# Mutations in a minibinder designed against kinesin light chain

The target is kinesin light chain.

Target sequence: MEQYQRALEIKLKALGPDHSSTAIGYDSIGNLFRDQGKFEDAMEQYQRALEIRLKALGPDHSSIASTCHCIGNVLSDQGKHEEAMEQYQRALEIKLKALGPDHSSTAITYHSIGNLLHKQGKYEDAMEQYQIA

Starting binder sequence: MSAREYALATLRLLRLFMKARKAGDEKAMEKALKSLEKLEKDLKKFMKKHGESEALKAILSFLRSTRSYAKEMIKIHKKHH

The two are predicted to dock like this:
Amino acid sequence: MEQYQRALEIKLKALGPDHSSTAIGYDSIGNLFRDQGKFEDAMEQYQRALEIRLKALGPDHSSIASTCHCIGNVLSDQGKHEEAMEQYQRALEIKLKALGPDHSSTAITYHSIGNLLHKQGKYEDAMEQYQIA
Amino acid sequence: MSAREYALATLRLLRLFMKARKAGDEKAMEKALKSLEKLEKDLKKFMKKHGESEALKAILSFLRSTRSYAKEMIKIHKKHH
Repeated sequence: MEQYQRALEIKLKALGPDHSSTAIGYDSIGNLFRDQGKFEDAMEQYQRALEIRLKALGPDHSSIASTCHCIGNVLSDQGKHEEAMEQYQRALEIKLKALGPDHSSTAITYHSIGNLLHKQGKYEDAMEQYQIA
Repeated sequence: MSAREYALATLRLLRLFMKARKAGDEKAMEKALKSLEKLEKDLKKFMKKHGESEALKAILSFLRSTRSYAKEMIKIHKKHH
């Protein structure tokens, strides 16, 4: 954690708060918070990355999709399946337009949506079984 | 249709289905499922004629997951309504 924060501080000083390399730094810290189960802290980092990328690159850039996918991962870990699906769908739409259907990053999002759909199916089926009297 | 068009069509149908499910619109849910089933059949024919790339296999998997989800949600909806 501390080495990533130090690298981000160097990037802020050298490149400024709105540079795309700074957004990569926030993504990296967000990923580390997610790995620690600190989902609110992860989300804060990804939102900062998203703001930078929207300002620097516009809403249709593939980097926007990358951040949306990361946000989807955290929401899925929190069990917020509807919100996670919205983020993954946004990511997939951008990736299909910007990278194409053959890109490995696009395929990762296909798989994430598929996995979430299976989880939602199992959740709804389990809820039905608990309600059977 | 192209690989891109199959993927975009699957995404559009997933969005339509989820909107219909949120609204409780069973007719719209069933229409979206039928469209997914047709799209899957068309994609399988396309892959047979033009070859099976890794991209097309991933899109078919995405489409199958979407159709399976839609079918399961309609089943649950009918049990409660």

Nothing here was tested at the bench, and all structures and changes in binding are computed predictions.

## 1. A3M+R4H+Y69W

In the starting binder, A3 and R4 of helix 1 rest against the target's loop residue P101, and Y69 of helix 3 lies on target L117. With A3M+R4H+Y69W, the binder is predicted to hold the target more firmly, and this candidate becomes the working design.

M3 reaches target D102 as well as P101, H4 stays on P101, and W69 extends to target Q120. Binder L14 also meets target Q89. Broader packing may explain the gain, though no single mutation can be credited.

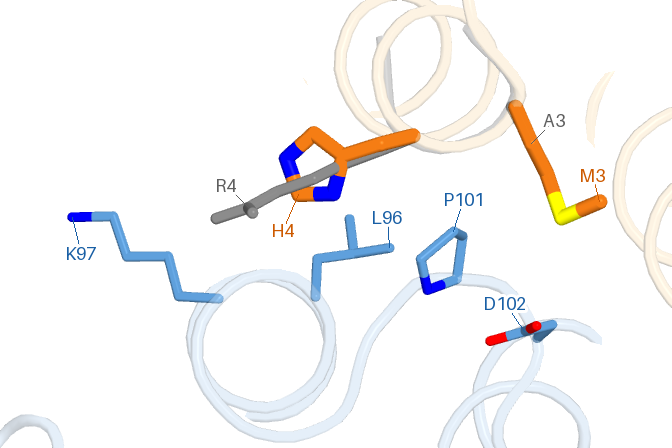
R4H and A3M near target L96, K97, P101 and D102, with old side chains gray, new ones orange and target residues blue. These views use one predicted model apiece and draw its polar contacts as dashes; the discussion ignores those that don't recur across predictions.

## 2. R21H+A58V+E72A

Binder R21 forms a salt bridge with target E124, A58 touches target Y110, and E72 sits near the like-charged target D125. Introducing R21H+A58V+E72A is expected to lower binding sharply, so the candidate is dropped.

V58 adds contact with target A107, but neither H21 nor A72 engages the target steadily. Histidine is shorter than arginine and mostly uncharged, and losing the bridge may outweigh any relief from repulsion at position 72.

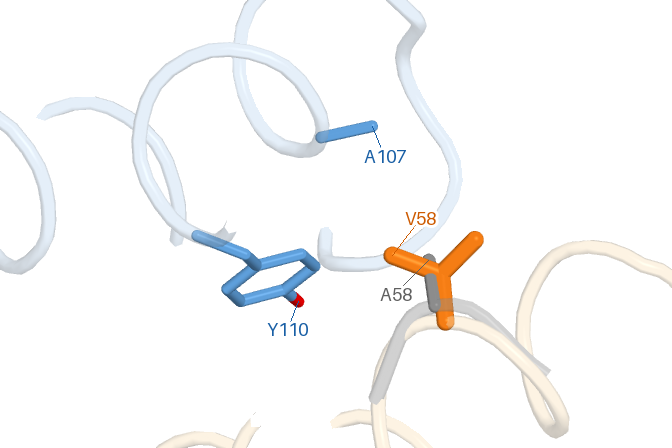
A58V beside target A107 and Y110.

## 3. W69F

Consider W69F, which replaces the binder tryptophan lying across target L117 and Q120. Relative to the working design, predicted affinity is raised, and F69 is carried forward.

The phenyl ring keeps both partners and adds target G121, although binder M18 loses its contact with target M85. Glycine leaves the helix backbone exposed, and a compact, nonpolar ring probably settles against this surface more easily than the larger indole.

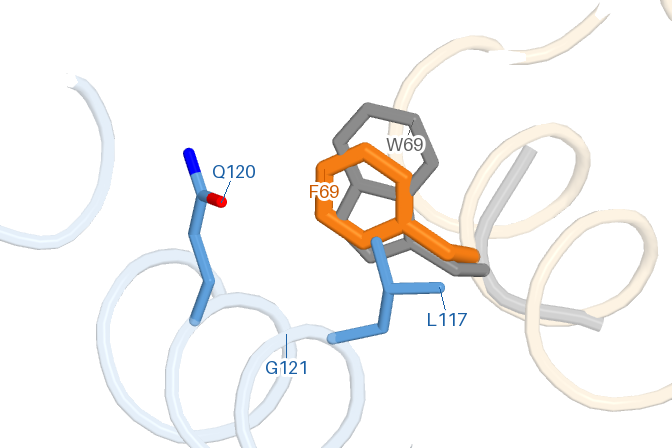
W69F against target L117, Q120 and G121.

## 4. H4A

In the working design, binder H4 touches target L96 and P101, where a helix gives way to a loop. For the H4A variant, we would expect weaker binding, and histidine is retained.

A4 reaches only P101. Binder L8 picks up the contact with L96, while binder L14 loses target Q89. A methyl group seems too small to cover the surface that the histidine ring spans.

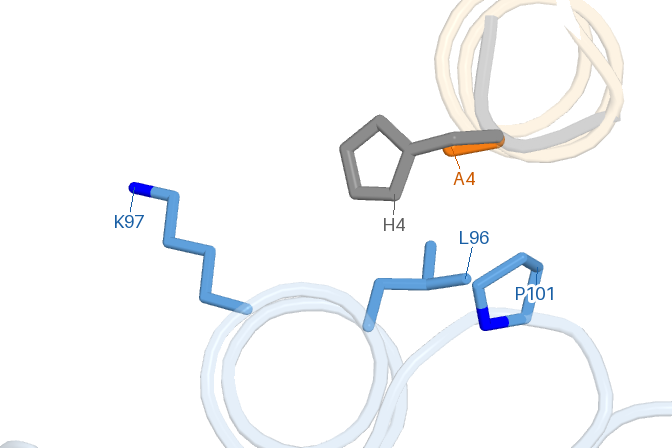
H4A near target L96, K97 and P101.

## 5. A7V+L11W+F69W

On binder helix 1, A7 nestles against target L96 and Y110, and L11 against target Q89, L92 and E93. Binder F69 covers target L117, Q120 and G121. Given A7V+L11W+F69W, predicted binding drops steeply, and the candidate is set aside.

The binder cannot be placed on the target reliably. W69 was accommodated earlier, so crowding by the larger residues at 7 and 11 is the likelier main cause.

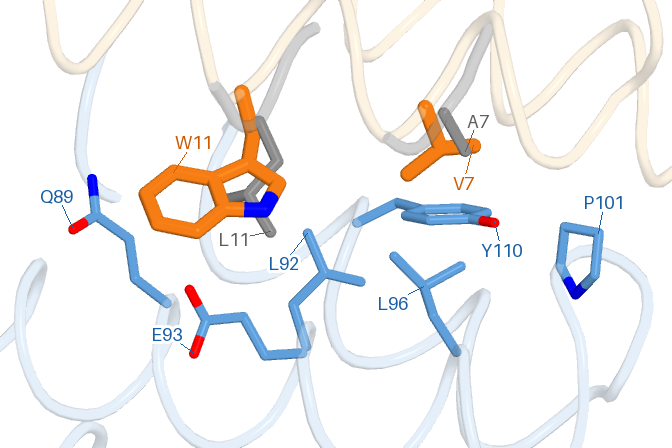
L11W and A7V with target Q89, L92, E93, L96, P101 and Y110.

## 6. R15N+F62I+F69Y

Binder R15 hydrogen-bonds to the backbone of target Q89 and pairs with target E93. Binder F62 sits among target L92, Y110 and I113, and F69 lies by target L117. With R15N+F62I+F69Y, the modelled binder holds the target far less firmly and is not kept.

No dependable binding arrangement emerges. Asparagine lacks arginine's reach and charge, and β-branched isoleucine may fit poorly in place of a flat ring, but these effects cannot be separated.

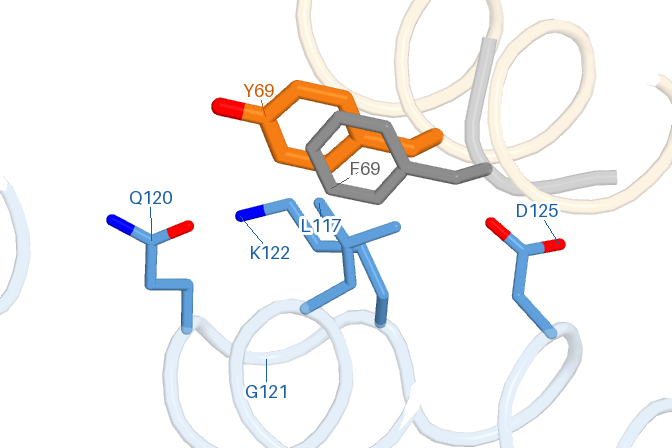
F69Y near target L117, Q120, G121, K122 and D125.

## 7. M3A+H4Q+A58H

Binder M3 spans target P101 and D102, H4 meets target L96 and P101, and A58 faces target Y110. Introducing M3A+H4Q+A58H is predicted to lower binding greatly, leaving the working design unchanged.

A3 loses D102, Q4 hydrogen-bonds to the backbone of L96, and H58 touches target A107 as well as Y110. Thinner packing on the loop or excess bulk at 58 could be responsible, and the new hydrogen bond does not appear to compensate.

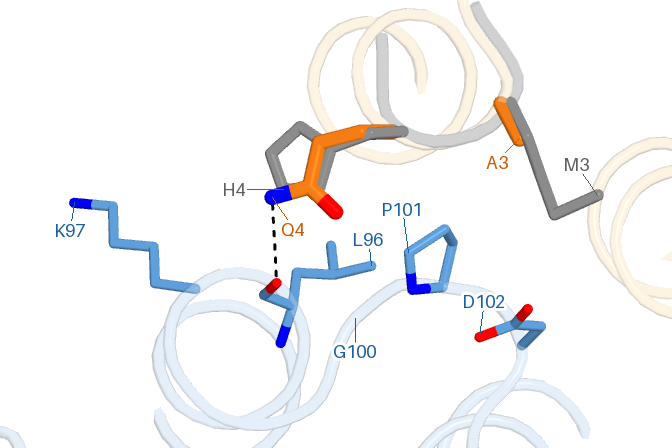
H4Q and M3A beside target L96, K97, G100, P101 and D102.

## 8. L14I+K22Q+I59V

Consider L14I+K22Q+I59V. Binder L14 leans on target Q89, K22 has no persistent partner, and I59 lies against target Y110. Computed affinity is much lower than the working design's, and the mutations are discarded.

I14 only grazes target Q89 and L117, Q22 brushes target E82, and V59 stays on Y110. Branching at 14 and shortening at 59 may loosen the packing, while Q22 removes a positive charge near an acidic residue. These modest contact changes do not fully explain so large a loss.

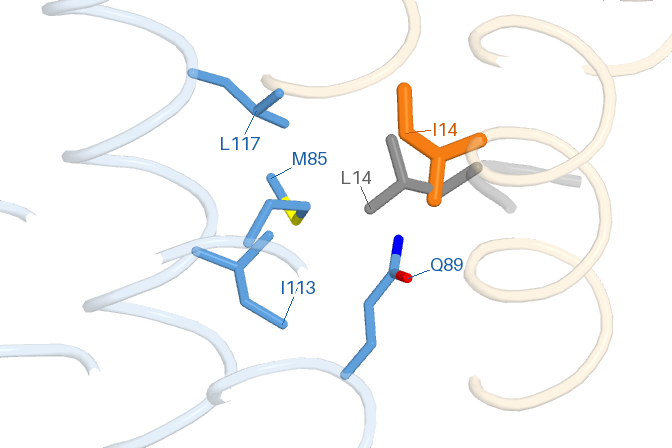
L14I with target M85, Q89, I113 and L117.

## 9. F62L

The ring of binder F62 occupies the hydrophobic patch formed by target L92, Y110 and I113. For the F62L variant, we would expect binding on par with the working design's, which keeps F62.

L62 retains Y110 and I113 but falls short of L92. Elsewhere, binder L8 meets target L96, and binder L14 and M18 meet target M85. Leucine apparently supplies enough nonpolar surface, perhaps helped by these adjustments.

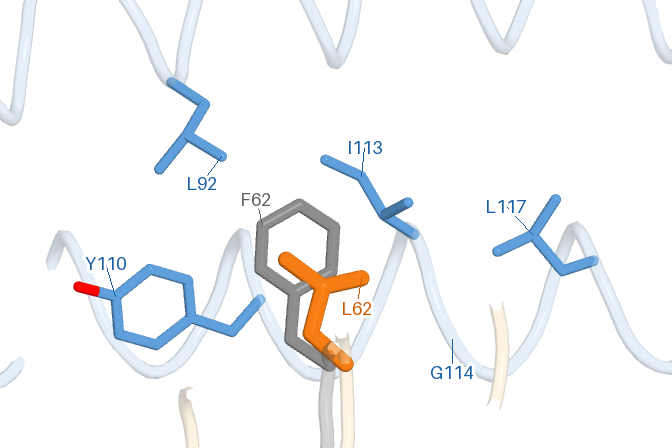
F62L among target L92, Y110, I113, G114 and L117.

## 10. K79N

Near the binder's C-terminus, K79 rests against target E128. Given K79N, predicted binding stays level, and the lysine remains.

N79 makes only glancing contact with E128, while binder E72 gains contact with target G121. The lysine seems to contribute little here, as is common for charged side chains at an interface edge, where water competes for them.

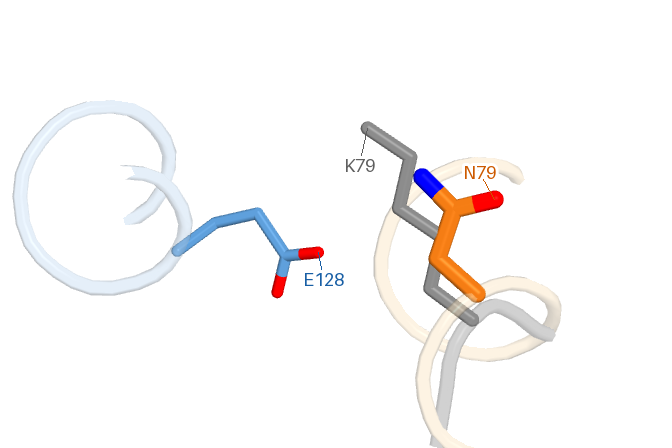
K79N beside target E128.

## 11. R12Q+A58K+F69L

Binder R12 makes no lasting target contact, A58 abuts target Y110, and F69 covers target L117, Q120 and G121. With R12Q+A58K+F69L, the binder is expected to hold the target much less firmly, and the candidate is rejected.

Its position on the target becomes uncertain. A long, charged lysine may be hard to fit at 58, and leucine lacks the flat face of the ring at 69. Both explanations remain tentative.

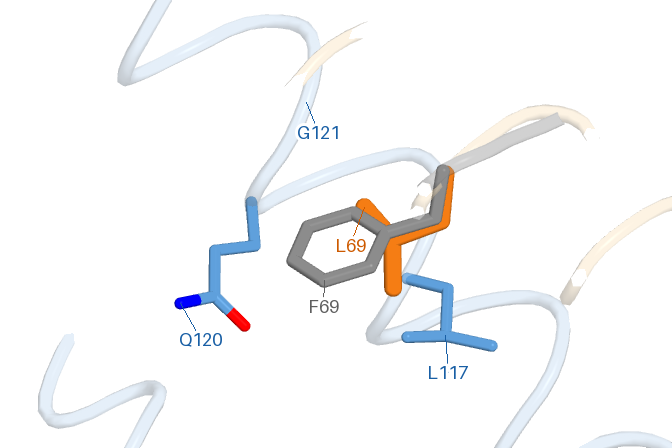
F69L near target L117, Q120 and G121, with the variant overlaid on the earlier design's pose.

## 12. E52K+F69Y+K79R

E52 lies in a binder loop with no regular target partner, F69 sits on target L117, Q120 and G121, and K79 touches target E128. Introducing E52K+F69Y+K79R is predicted to leave binding about the same, so the working design stands.

K52 remains unengaged, Y69 keeps L117 and Q120 but loses G121, and R79 forms salt bridges with target D125 and E128. Small gains and losses may cancel. Tyrosine's tolerance here suggests that R15N or F62I mattered more than F69Y in candidate 6.

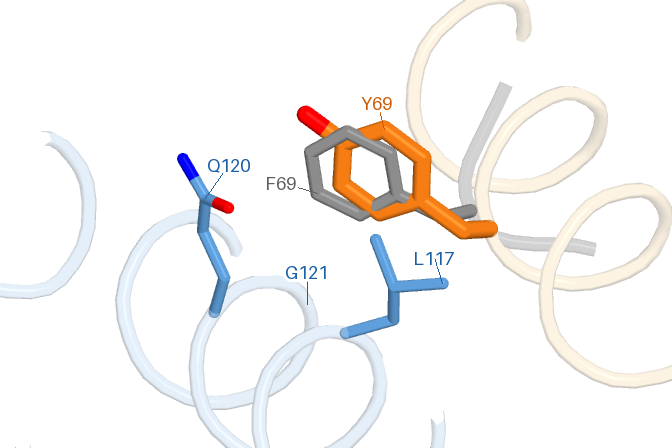
F69Y against target L117, Q120 and G121.

## 13. R21G+K22E+S65V

Consider R21G+K22E+S65V. Binder R21 pairs with target E124, K22 has no stable contact, and S65 skims target G114 and L117. Relative to the working design, predicted affinity is greatly lowered, and none of these mutations is adopted.

V65 sits more fully against G114 and L117, but G21 loses the salt bridge and E22 brings a negative charge close to target E82. Binder I76 also loses target E124. Poorer charge matching and glycine's tendency to destabilize helices could both contribute. Candidate 2 likewise lacked R21.

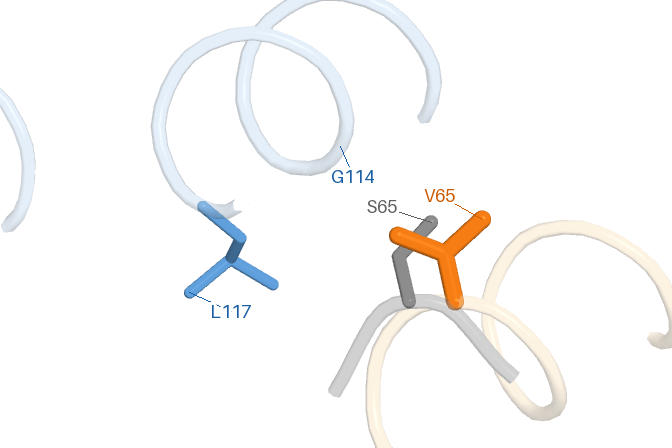
S65V beside target G114 and L117.

## 14. M3A+H4R+E72K

Binder M3 and H4 together cover target L96, P101 and D102, while E72 lies near the acidic target D125. For the M3A+H4R+E72K variant, we would expect binding to be weaker than the working design's, and it is not pursued.

K72 forms a salt bridge with D125 and touches target G121. R4 hydrogen-bonds to the backbone of L96, and A3 loses D102. As in candidate 7, new polar contacts may fail to repay the loss of packing by M3 and H4.

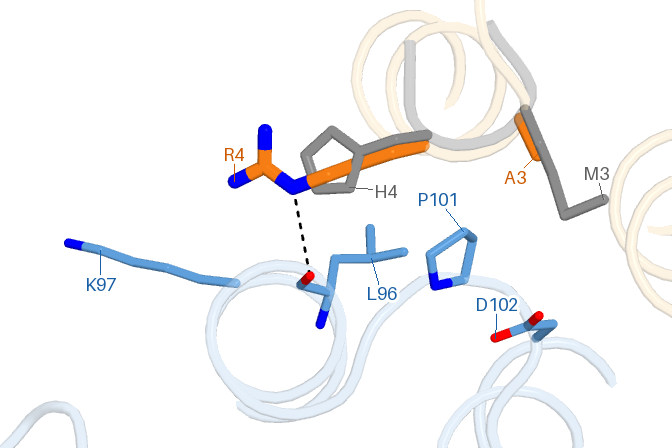
H4R and M3A near target L96, K97, P101 and D102.

## 15. L14F+S65D+F69V

Binder L14 touches target Q89, S65 lightly contacts target G114 and L117, and F69 lies across target L117, Q120 and G121. Given L14F+S65D+F69V, computed binding falls drastically, and the working design is kept.

The complex has no well-defined predicted arrangement. Phenylalanine could crowd position 14, aspartate would place a charge against a nonpolar surface, and valine removes the ring at 69. Any of these might disrupt the fit.

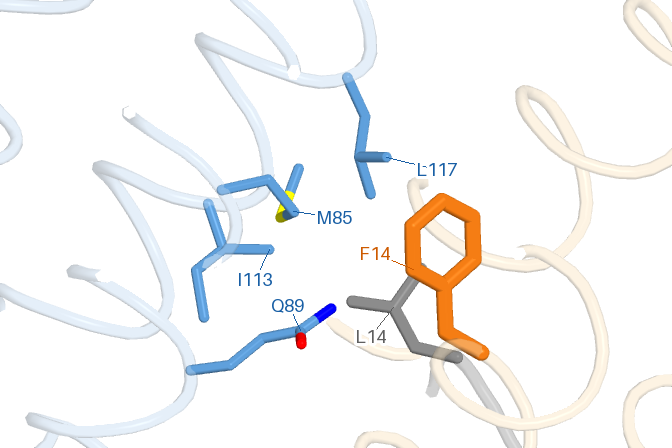
L14F near target M85, Q89, I113 and L117, with the variant superimposed on the earlier design's pose.

## 16. M73K

On binder helix 3, M73 lies against target E124. With M73K, the binder is predicted to hold the target far less firmly, so methionine stays.

The loss comes even though K73 forms a salt bridge with E124 and binder K22 gains one with target E82. Meanwhile, binder F69 loses target G121, and K79 no longer rests on target E128. Methionine may help seat this end of the helix, whereas lysine must give up favorable hydration to occupy the same space. An opposite charge nearby does not guarantee a useful substitution.

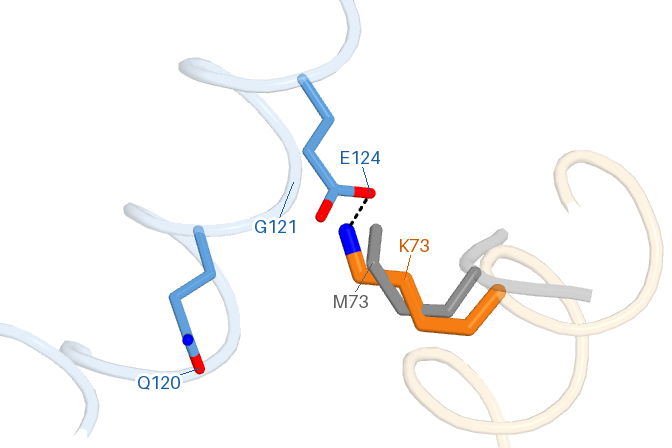
M73K with target Q120, G121 and E124.

## 17. M18E+A58N+T66V

Binder M18 is in marginal contact with target M85, Q89 and Q120, A58 touches target Y110, and T66 just reaches target L117. Introducing M18E+A58N+T66V is expected to raise binding, and this candidate becomes the working design.

E18 hydrogen-bonds to Q89, as does binder R15, and N58 stays on Y110. V66 settles onto L117, with a methyl group in place of threonine's hydroxyl. Matching polar to polar and nonpolar to nonpolar plausibly explains the gain, though the individual contributions are unresolved.

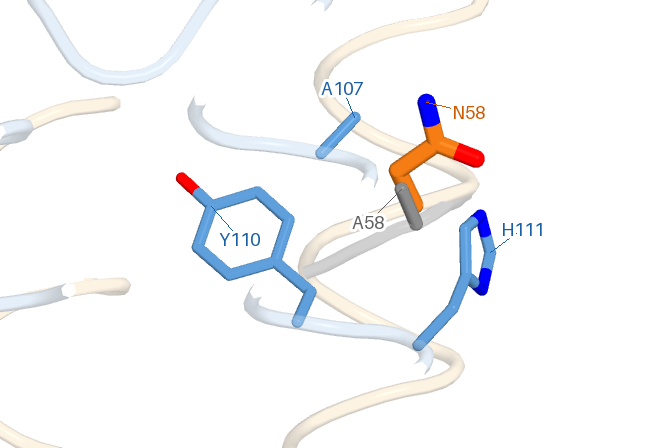
A58N beside target A107, Y110 and H111.

## 18. L11F+I76Q+H80F

Consider L11F+I76Q+H80F. Binder L11 fits against target Q89, L92 and E93, I76 spans target E124 and E128, and H80 touches E128. Predicted affinity is lowered relative to the new working design, which is retained.

F11 and F80 keep their predecessors' partners, but Q76 loses E128. Binder A7 parts from target L96 and Y110, and R15 loses its hydrogen bond to Q89. The larger ring at 11 may prop helix 1 away from the target.

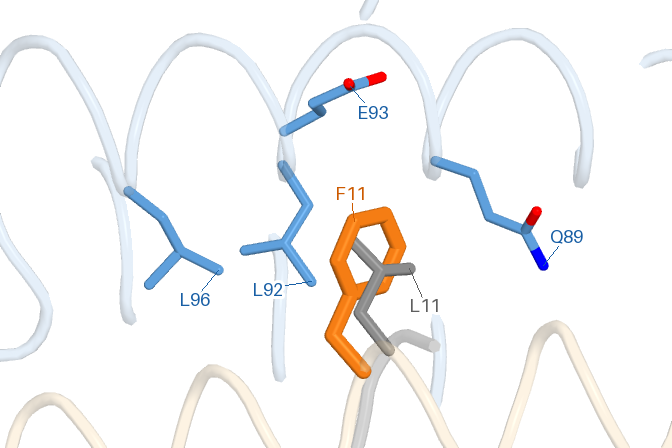
L11F among target Q89, L92, E93 and L96.

## 19. L11V+F62Y+K79A

Binder L11 and F62 both touch target L92, with L11 also on target Q89 and E93, and F62 on target Y110 and I113. Binder K79 forms a salt bridge with target E128. For the L11V+F62Y+K79A variant, we would expect much weaker binding, and it is not carried forward.

V11 no longer reaches Q89, binder E18 loses its hydrogen bond to that residue, and A79 scarcely meets E128. Y62 keeps its partners but brings a hydroxyl into a hydrophobic patch. Since K79N had little predicted effect earlier, positions 11 and 62 are the likelier causes.

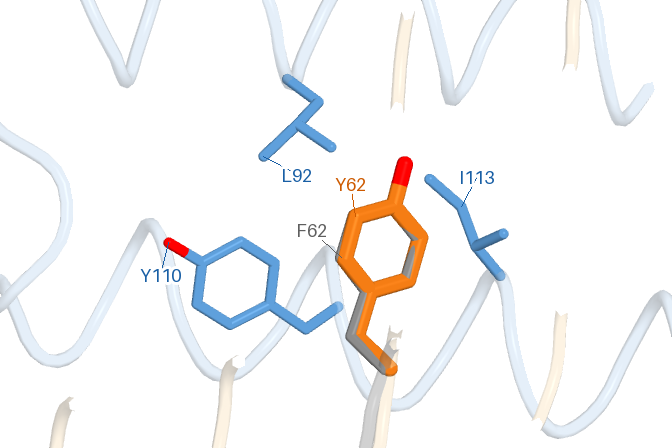
F62Y against target L92, Y110 and I113.

## The resulting design and the target's preferences

The best design is candidate 17, which carries A3M+R4H+M18E+A58N+T66V+Y69F relative to the start. It is predicted to bind far better than the starting binder, and its modelled interface is confident.

Final binder sequence: MSMHEYALATLRLLRLFEKARKAGDEKAMEKALKSLEKLEKDLKKFMKKHGESEALKNILSFLRSVRSFAKEMIKIHKKHH

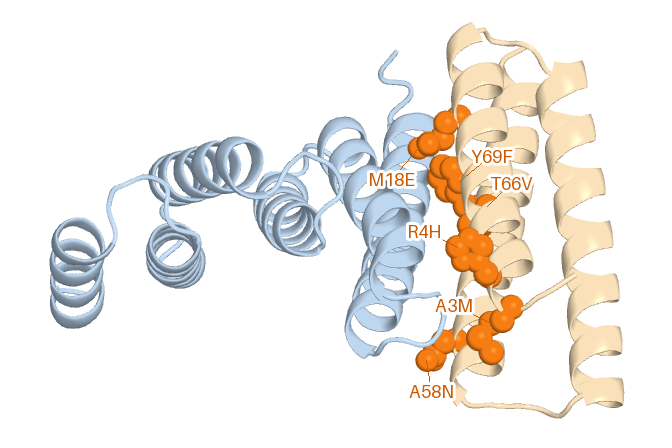
The final complex, with the target pale blue, the binder pale orange and side chains that differ from the start as orange spheres.

The predictions favor closely fitted nonpolar side chains on binder helices 1 and 3. Target L92, L96, Y110 and I113 form a central patch served by binder A7, L11, I59 and F62. Leucine can substitute at 62, whereas every candidate that enlarges 7 or resizes 11 fares worse. Toward target L117 and Q120, the favored design places valine at binder 66 and an aromatic ring at 69, where phenylalanine outperforms tryptophan. Near the target's P101 loop, histidine at binder 4 is preferred to alanine, and methionine accompanies it at 3.

Among polar contacts, the predictions favor binder R15 and E18 around target Q89, with R15 also pairing with target E93. Keeping binder R21 and using a modestly sized residue such as asparagine at 58 also appear prudent, though this evidence comes from combined mutations. Binder 79 is comparatively forgiving.

The changes to avoid, on these predictions, are crowding the central patch, trimming the side chains that cover the target loop, removing the ring at binder 69, and trading binder M73 for lysine to gain a salt bridge with target E124.